The target is a GIY-YIG nuclease family protein, shown here as what may be a single domain: MTIAIGRWQFEGPYSHTSNLDNRSGVYAILDGRVDGMYWMIDIGESATVRARIENHDRANCWVRNQQGTLAVAVLYTPRFQQAGRRTIEQEIRSMYPLACGIR
The binder is a nanobody, numbered straight along its chain, and it starts out as: QVQLVESGGGLVQAGGSLRLSCAASGSTSSNILLGWYRQAPGKQRDFLAVISYSGSADYADSVKGRFTISRDNAKNTAYLQMNSLKVEDTAVYYCAAFLSRREFKVYWGQGTQVTVSS

Predicted starting complex, target first:
Amino acid sequence: MTIAIGRWQFEGPYSHTSNLDNRSGVYAILDGRVDGMYWMIDIGESATVRARIENHDRANCWVRNQQGTLAVAVLYTPRFQQAGRRTIEQEIRSMYPLACGIR
Amino acid sequence: QVQLVESGGGLVQAGGSLRLSCAASGSTSSNILLGWYRQAPGKQRDFLAVISYSGSADYADSVKGRFTISRDNAKNTAYLQMNSLKVEDTAVYYCAAFLSRREFKVYWGQGTQVTVSS
Repeated sequence: MTIAIGRWQFEGPYSHTSNLDNRSGVYAILDGRVDGMYWMIDIGESATVRARIENHDRANCWVRNQQGTLAVAVLYTPRFQQAGRRTIEQEIRSMYPLACGIR
Repeated sequence: QVQLVESGGGLVQAGGSLRLSCAASGSTSSNILLGWYRQAPGKQRDFLAVISYSGSADYADSVKGRFTISRDNAKNTAYLQMNSLKVEDTAVYYCAAFLSRREFKVYWGQGTQVTVSS
């Protein structure tokens, strides 16, 4: 199952972190709302995306901005270092008005 | 997995105070975020406050300074102290819990009615 975010095909959306591999990737925090659409809440990158999401310091912000059903999507990046992951993250962040992750 | 039971709602005069409680049962060893929302008739559910296991709290601007969230980790219970209540605070108040380990899911209580009369 995939979802288009920008020009990328992310895996998900998932409702459980057990669906995530703990690998290099770019992750999106989504809110499934009553209009049947997913809204972007946050975007980030990590060498270990499952651990990052499970222990995320912005979880308060995700809950604050959720109106429907939280979900997570991931783009695994096995050939990217942090700079490559940050480039993807920044491209996506420029396309969506995100409530979380300004800092 | 997680069940939430709210209490403390009722009828109060404008300017008054109420304290809501939310007892969480189930995964007591998890790092659980606890929060409060409200929904007035015909409106979308509004975020009020959330508190992390470590005690870090965030508030909606509309209630900052009047509402205080706190929690007792030993009891898995969150509290919402509501002061200086206004008629526009009338709503059903919902407790929420968020688990990020294994389950990426918000759990909801049944809601408790708060009615503020002038």
Every structure and every binding outcome described here is computed, not measured in a laboratory.

What would you expect three changes in the nanobody's CDR3 loop to do to the strength of binding, if anything: F to L at position 98, S to T at position 100 and V to I at position 106? In the starting design, F98 lies against the target's V63 and L70, the side chain of S100 hydrogen-bonds to the backbone of the target's E54, and V106 rests on the target's Q66.

Probably strengthen it. The trio is predicted to bind better than the starting design and becomes the current lead. L98 keeps both of its neighbors. T100 keeps its bond to E54, and its own backbone now bonds to the target's T17. I106 reaches L70 as well as Q66. Elsewhere, the binder's N31 gains a hydrogen bond to the target's N55, and R102 gains a backbone pairing with S18. The slightly larger side chains at 100 and 106 may fill the surface better, but the three changes arrive together and none can be credited alone.

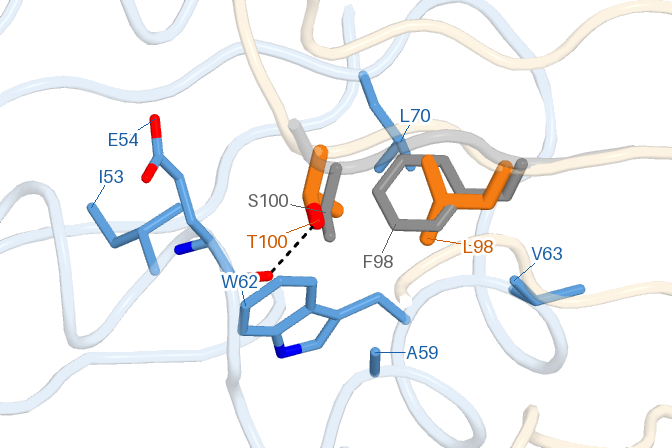
F to L at position 98 and S to T at position 100, with the old side chains in gray, the new ones in orange and target residues including E54, V63 and L70 in blue. Each close-up shows one of several predicted models, with close polar atoms joined by dashes; some don't hold up in repeat predictions, and the text doesn't count them.

Does D to N at position 58 weaken or strengthen binding to the target? This residue is in CDR2, where D58 hydrogen-bonds to the target's N60.

It weakens it, and by a large margin in the prediction, so the current lead stays as it was. The model no longer settles on a trustworthy placement, which means no new contacts can be read. N is almost the same size as D but carries no charge. The likely inference is that the negative charge itself matters here, with the target's positively charged R64 nearby.

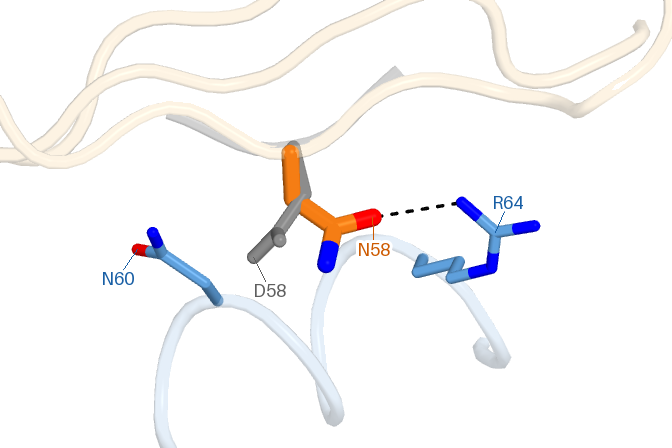
D to N at position 58, drawn with the target's N60 and R64.

Evaluate the effect of T to I at position 100 on the affinity of the binder for the target. In the current lead, T100 in CDR3 does two jobs: its side chain hydrogen-bonds to the backbone of E54, which it also touches, and its backbone bonds to T17.

Predicted affinity decreases sharply, and the change is dropped. The computed complex loses its definition, so there is no reliable new contact to describe. I is branched like T but has no hydroxyl group, so it can't make the side-chain bond to E54. That loss is the probable reason, since this is the only change in the round.

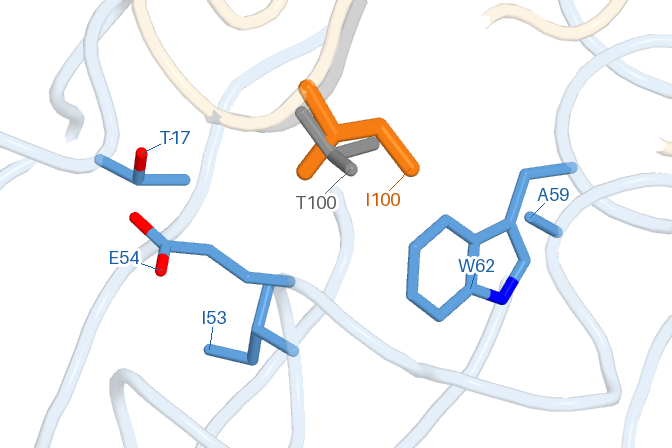
T to I at position 100, with the target's T17, I53, E54, A59 and W62.

What would you expect I to K at position 51 to do to the strength of binding, if anything? I51 is in CDR2 and comes only lightly near the target's N60.

Probably strengthen it. The design is predicted to be better than the current lead and takes its place. K51 itself is no closer to the target than I51 was. The visible differences are next door: S56 gains a hydrogen bond to N60, while D58 gives up its own bond to that residue. One bond traded for another doesn't really explain the gain, so the cause stays open.

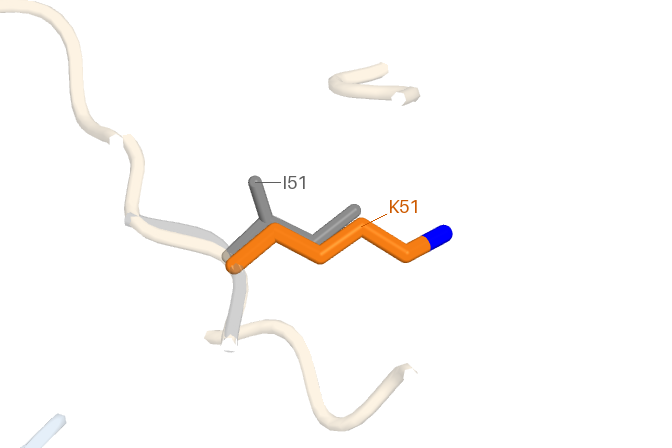
I to K at position 51, where no target residue is close enough to be drawn.

Do four changes made together, Y to F at position 59, R to Y at position 101, F to I at position 104 and I to D at position 106, weaken or strengthen binding? Y59, in CDR2, bonds through its backbone to the target's R64. The other three are in CDR3. R101 only skirts T17 and E54. F104 pairs by backbone with S15, and its ring lies among T17, I29, I53, W62, L70, A71 and V72. I106 sits against Q66 and L70.

They weaken it, with a large predicted drop, and the current lead is kept. No dependable arrangement comes out of the model. A charged D beside the greasy L70 is a natural suspect, as is the loss of the aromatic ring at 104, but this round can't separate the four.

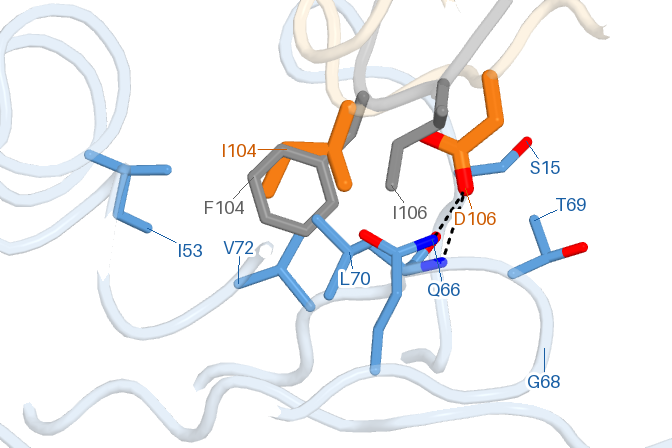
F to I at position 104 and I to D at position 106, with target residues including S15, I53, Q66, L70 and V72.

Evaluate the effect of V to L at position 50, D to A at position 58 and R to H at position 102 on the affinity of the binder for the target. V50, in CDR2, rests on N60 and V63. D58, in the same loop, lies close to N60, C61 and R64 without a firm contact. R102, in CDR3, is held by backbone hydrogen bonds to T17 and S18.

Affinity is predicted to fall a long way, so the current lead stands. The new contacts can't be read with any confidence. Removing the charge at 58 fits the earlier loss with N at that position, though the shares of the other two changes remain unknown.

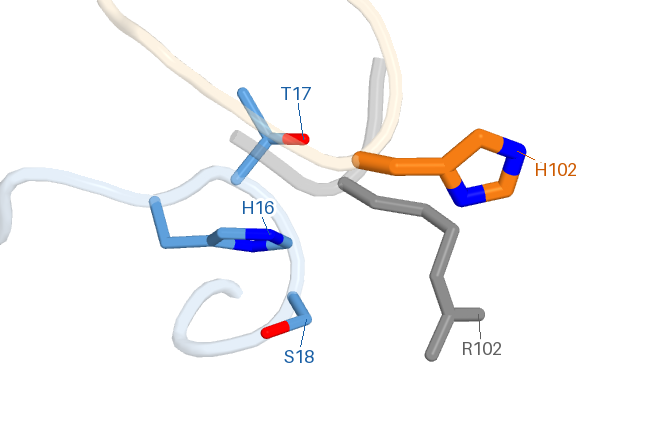
R to H at position 102, with the target's H16, T17 and S18.

What would you expect from N to K at position 31, L to E at position 98, E to G at position 103 and F to V at position 104, taken together? N31, in CDR1, uses its side chain to bond to the backbone of E54 and to N55. The rest are in CDR3: L98 touches V63, E103 touches H16 and bonds by backbone to T17, and F104 fills the same greasy pocket as before, from I29 and I53 to W62 and V72.

Probably weaken it, and heavily according to the prediction. The current lead doesn't change. The modelled complex is too uncertain to show where the new side chains go. Placing a negative charge at 98, against a nonpolar V63, is the clearest mismatch, but V is also much smaller than F at 104, and the round doesn't tell them apart.

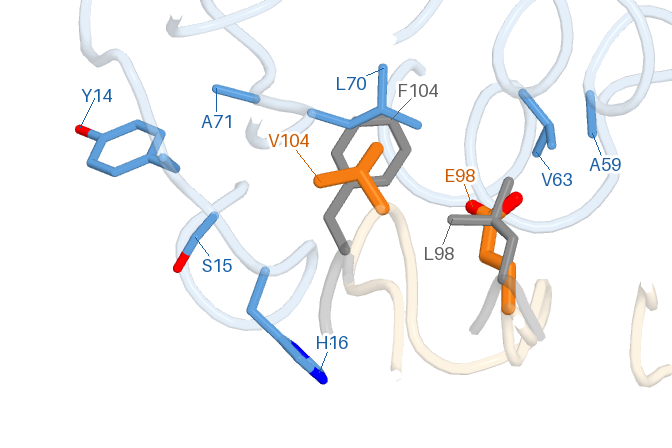
F to V at position 104 and L to E at position 98, with target residues including S15, H16, V63, L70 and A71.

Does R to D at position 102 weaken or strengthen binding to the target? R102 sits in CDR3, and what holds it is its backbone, which bonds to the target's T17 and S18.

It strengthens it: the prediction is better than the current lead, and D102 is carried forward. The backbone bonds to T17 and S18 remain, and another forms with E54. The new acidic side chain makes a salt bridge with the target's R50, but it also sits close to E54, which has the same charge. The extra backbone bond and the salt bridge are both candidates for the gain, and this round alone doesn't choose between them.

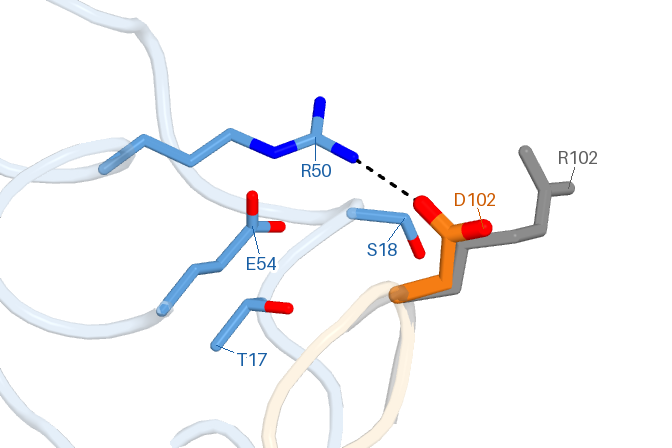
R to D at position 102, with the target's T17, S18, R50 and E54.

Evaluate the effect of A to Q at position 57, L to V at position 98 and E to S at position 103 on the binder's affinity. A57, in CDR2, just grazes N60. In CDR3, L98 lies on V63 and L70, and E103 bonds to T17 through its backbone.

Predicted affinity decreases by a wide margin, and the three changes are dropped. No new contacts can be trusted. V is shorter than L and may fill the space by V63 and L70 less well, but that is only one possibility among three changes.

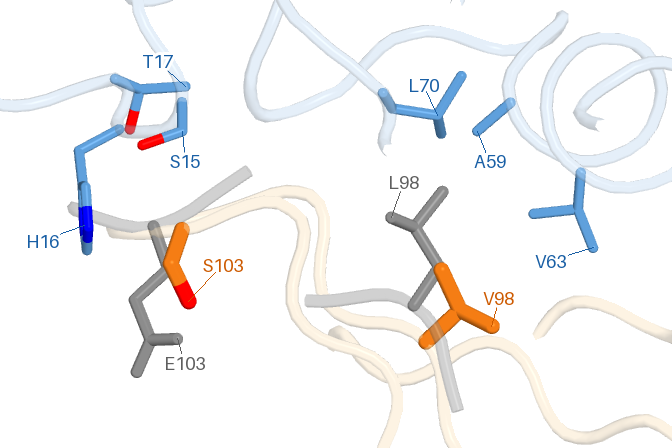
E to S at position 103 and L to V at position 98, with target residues including H16, T17, V63 and L70.

What would you expect S to Y at position 56, T to I at position 100, D to N at position 102 and E to Y at position 103 to do to binding? S56, in CDR2, bonds to N60, partly through its backbone. In CDR3, T100 holds E54 and T17, D102 has its backbone bonds to T17, S18 and E54 plus the salt bridge with R50, and E103 bonds by backbone to T17.

Probably weaken it, again by a large predicted margin, so the current lead remains. The model offers no stable picture of the new interface. I at position 100 had already failed by itself in an earlier lead, and the missing hydroxyl could account for much of this result. What the other three add or subtract isn't known.

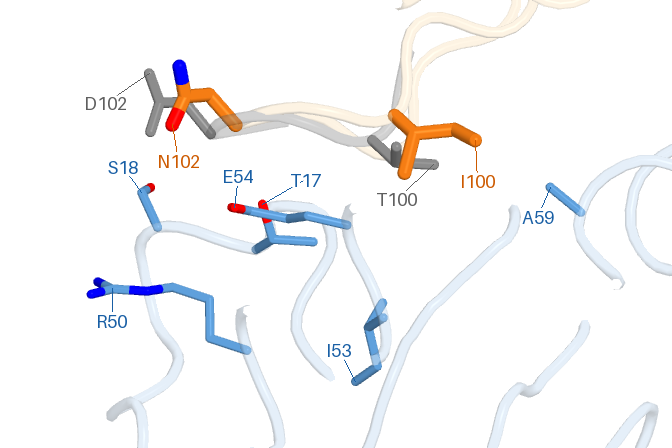
D to N at position 102 and T to I at position 100, with target residues including T17, S18, R50 and E54.

Do N to S at position 31, V to F at position 50, T to L at position 100 and I to V at position 106 weaken or strengthen binding? N31, in CDR1, bonds through its side chain to the backbone of E54. V50, in CDR2, rests on N60 and V63. In CDR3, T100 keeps its bonds to E54 and T17, and I106 touches Q66 and L70.

They weaken it, and the predicted loss is large. The current lead is unchanged, and the new contacts are too uncertain to report. L, like I, has no hydroxyl for the backbone of E54, so position 100 is again a likely contributor. The round doesn't isolate it.

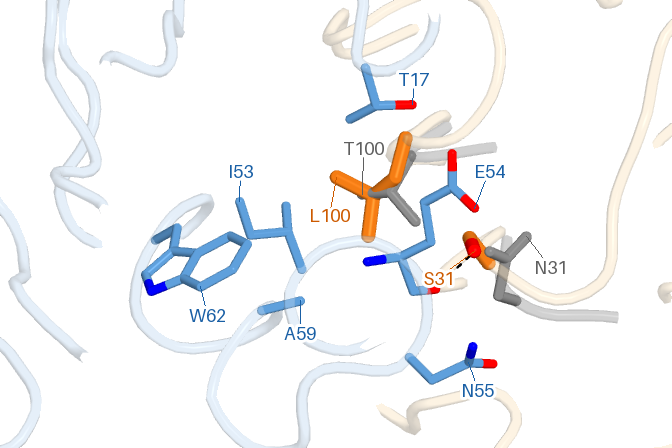
T to L at position 100 and N to S at position 31, with target residues including T17, E54, N55 and A59.

Evaluate the effect of I to A at position 32, L to P at position 33, S to D at position 52 and L to I at position 99 on the affinity of the binder. I32 and L99, in CDR1 and CDR3, have no lasting contact with the target. L33, in CDR1, rests on A59 and N60. S52, in CDR2, only brushes N60.

Predicted affinity increases, and this design becomes the current lead. A32 and I99 still stay clear of the target, and P33 touches it more lightly than L33 did. D52 now sits firmly against N60. Nearby, D58 forms a salt bridge with R64, and L98 reaches W62. In exchange, N31 loses its bond to E54, and S56 keeps only its backbone bond to N60. The new salt bridge is a plausible source of the gain, but no single change earns the credit.

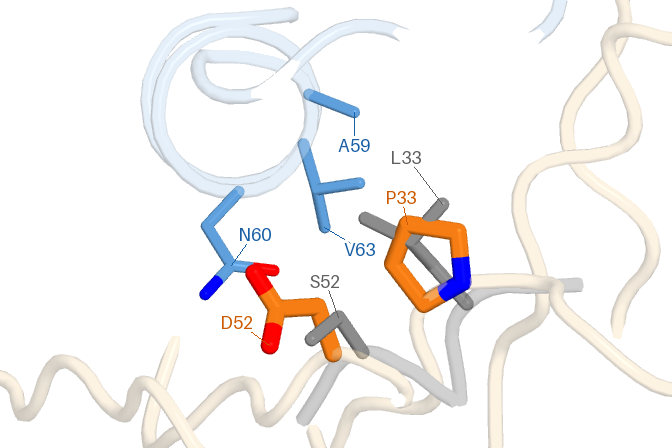
L to P at position 33 and S to D at position 52, with the target's A59, N60 and V63.

What would you expect D to T at position 52, A to Y at position 57 and D to S at position 58 to do to the strength of binding? All three are in CDR2. D52 lies on N60, A57 passes close to N60, and D58 holds R64 with its salt bridge.

Probably weaken it: the prediction falls far below the current lead, which stays. This time the contacts can be read. T52 still touches N60, Y57 bonds to N60 through its backbone, and S58 makes a hydrogen bond to R64. Meanwhile S56 loses its backbone bond to N60, and L98 loses W62. Swapping a charged partner for a neutral one opposite R64 is the likeliest weakness, though the three changes are not separated.

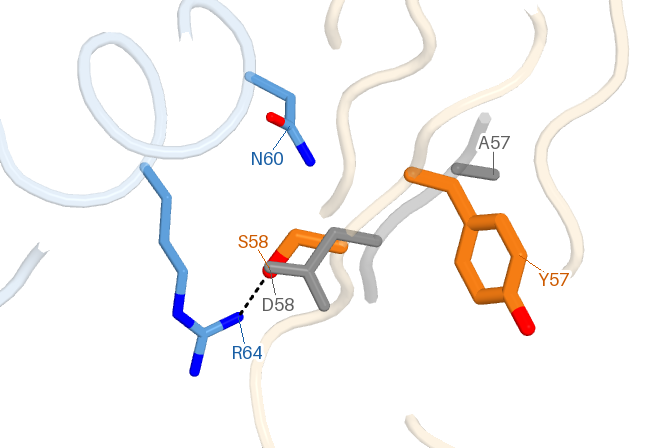
D to S at position 58 and A to Y at position 57, with the target's N60 and R64.

Does P to Y at position 33 weaken or strengthen binding to the target? P33, in CDR1, makes only light contact with A59, N60 and V63.

It weakens it, plainly but not drastically in the prediction, and P33 is kept. Y33 actually gains contacts: its side chain hydrogen-bonds to the backbone of the target's H56, and it lies against A59. L98, however, no longer touches W62. The bulk of Y may disturb the neighboring fit, so more contact at one position need not mean a better predicted interface.

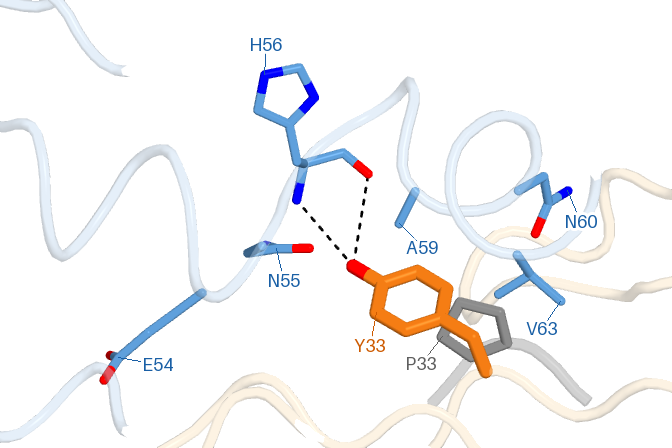
P to Y at position 33, with target residues including H56, A59, N60 and V63.

Evaluate the effect of D to H at position 52, E to N at position 103 and I to M at position 106 on the affinity of the binder. D52, in CDR2, sits on N60. E103, in CDR3, touches H16 and bonds by backbone to T17. I106, in the same loop, lies on Q66 and L70.

Affinity is predicted to decrease greatly, and the current lead holds. The modelled placement is unreliable, so nothing in the contacts says which of the three does the damage.

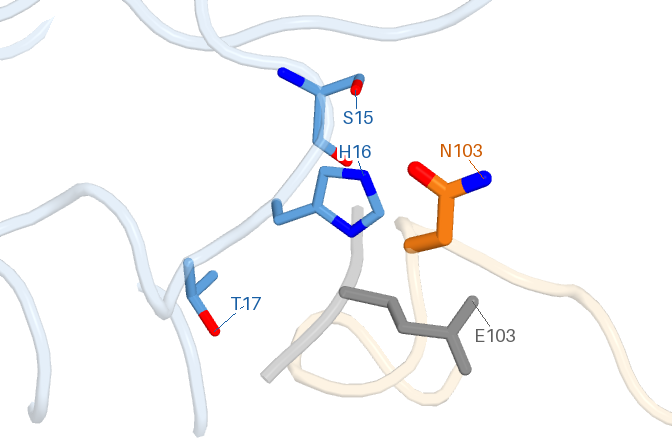
E to N at position 103, with the target's S15, H16 and T17.

What would you expect I to Y at position 106 to do to the strength of binding, if anything? It is the only change, at the CDR3 residue that lies on Q66 and L70.

Probably weaken it, and by a large predicted amount, so I106 stays. Y106 still touches Q66 and now meets V63, but it loses L70. A bulkier side chain with a polar hydroxyl appears to suit this spot less well than a compact, wholly greasy one.

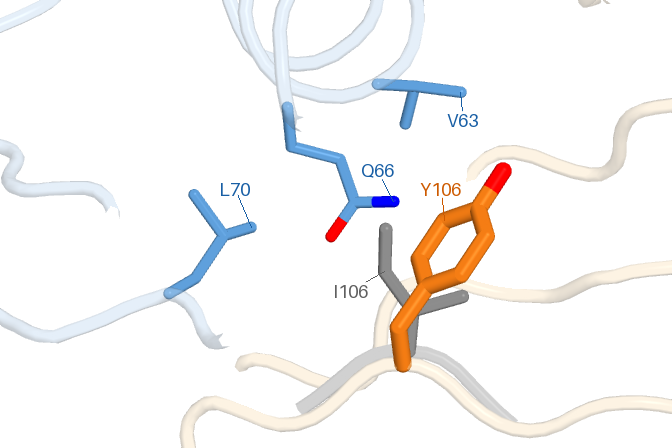
I to Y at position 106, with the target's V63, Q66 and L70.

Do D to L at position 58, L to R at position 98 and T to L at position 100 weaken or strengthen binding? D58, in CDR2, forms the salt bridge with R64. In CDR3, L98 touches W62, V63 and L70, and T100 bonds to E54 and T17.

They weaken it, with a steep predicted loss, and the current lead is kept. No new contact can be read reliably. Each change trades away a property that seemed to fit: the charge facing R64, the greasy surface by V63, and the hydroxyl near E54. How the loss divides among them is unknown.

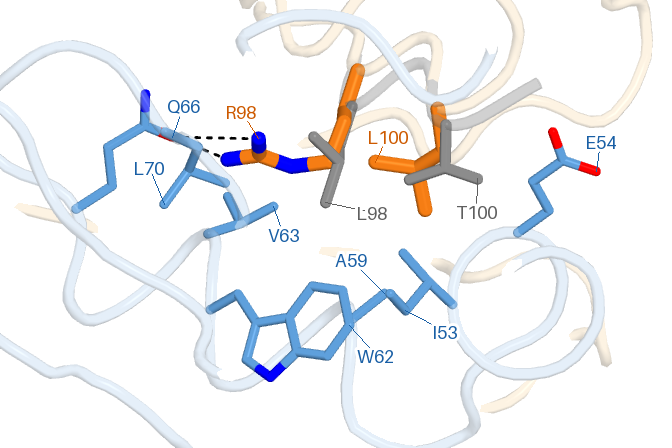
L to R at position 98 and T to L at position 100, with target residues including E54, W62, V63 and L70.

Evaluate the effect of D to K at position 102 on the affinity of the binder for the target. D102, in CDR3, has backbone bonds to T17, S18 and E54, a salt bridge with R50, and an uncomfortable closeness to the like-charged E54.

There is no discernible effect on predicted affinity, and the current lead keeps D102. K102 retains every one of the backbone bonds but loses the salt bridge, along with the clash of charge at E54. Those two may roughly cancel, leaving the backbone to do most of the work.

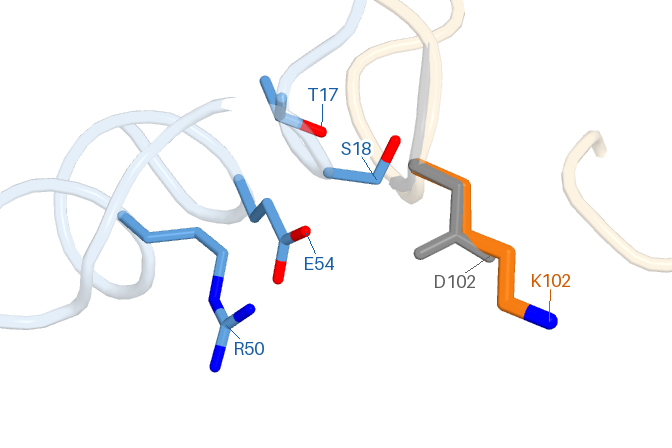
D to K at position 102, with the target's T17, S18, R50 and E54.

What would you expect D to Q at position 102 to do to the strength of binding, if anything? The starting contacts are the same: backbone bonds to T17, S18 and E54, and a side chain between R50 and E54.

Probably nothing. The prediction is about level with the current lead, which stays in place. Q102 keeps all the backbone bonds and has no charge to attract R50 or repel E54. A neutral side chain doing as well as an acidic one suggests that the salt bridge adds little overall.

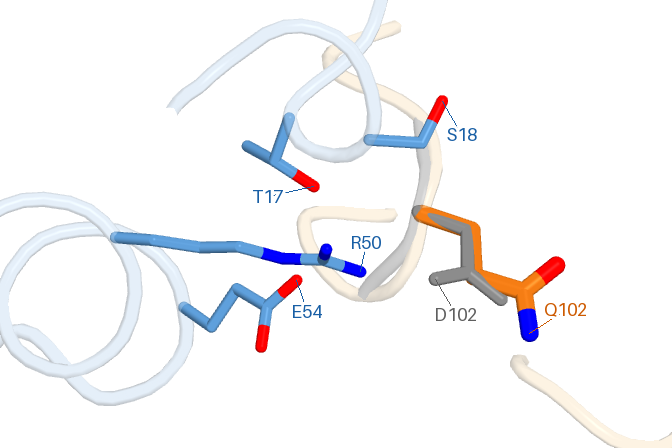
D to Q at position 102, with the target's T17, S18, R50 and E54.

Which design comes out best overall? It is the one that took the lead with A32, P33, D52 and I99, and that also carries K51, L98, T100, D102 and I106 from earlier rounds. It is predicted to bind far better than the starting design, and its sequence is: QVQLVESGGGLVQAGGSLRLSCAASGSTSSNAPLGWYRQAPGKQRDFLAVKDYSGSADYADSVKGRFTISRDNAKNTAYLQMNSLKVEDTAVYYCAALITRDEFKIYWGQGTQVTVSS

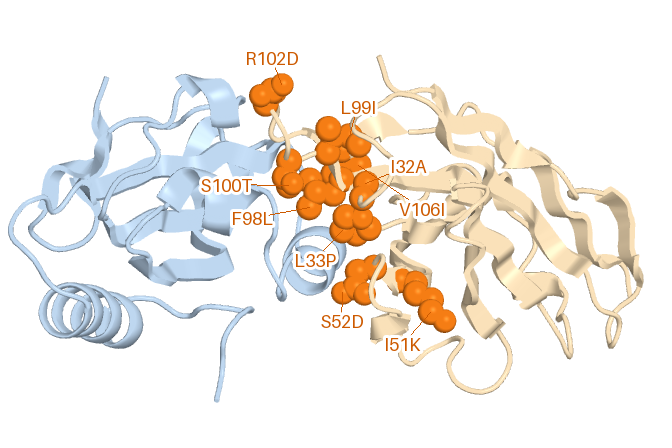
The whole final complex, with the target in pale blue, the binder in pale orange and the side chains that differ from the start as orange spheres.

So what does this target want from a binder? The predictions favor a CDR3 with a greasy core and a CDR2 with a negative charge. F104 reaches the nonpolar pocket around I29, I53, W62, L70 and V72, and an aromatic side chain looks like the safe choice there. I and V both appear in losing rounds, though always with other changes. Position 98 favors L beside V63 and L70. E, R and the smaller V all coincide with large predicted losses, again in company. At 106, I is favored, and Y is clearly disfavored on its own.

Position 100 wants a small side chain with a hydroxyl that can bond to the backbone of E54. S serves in the starting design and T in the best one, while I fails alone. Position 58 wants D, facing R64. Even N, its closest neutral relative, is predicted to be much worse.

Position 102 is more forgiving. D, K and Q are predicted to perform alike, so its backbone bonds seem to matter more than its side chain. At 33, P is favored over the bulkier Y. K at 51 helps for reasons the contacts don't show.

Some positions are best left alone until they are tested singly: V50, D52 and E103 were replaced only in groups that lost. The things to avoid are charge against the greasy patch, loss of the hydroxyl at 100, loss of the acid at 58, and the assumption that an extra contact always helps.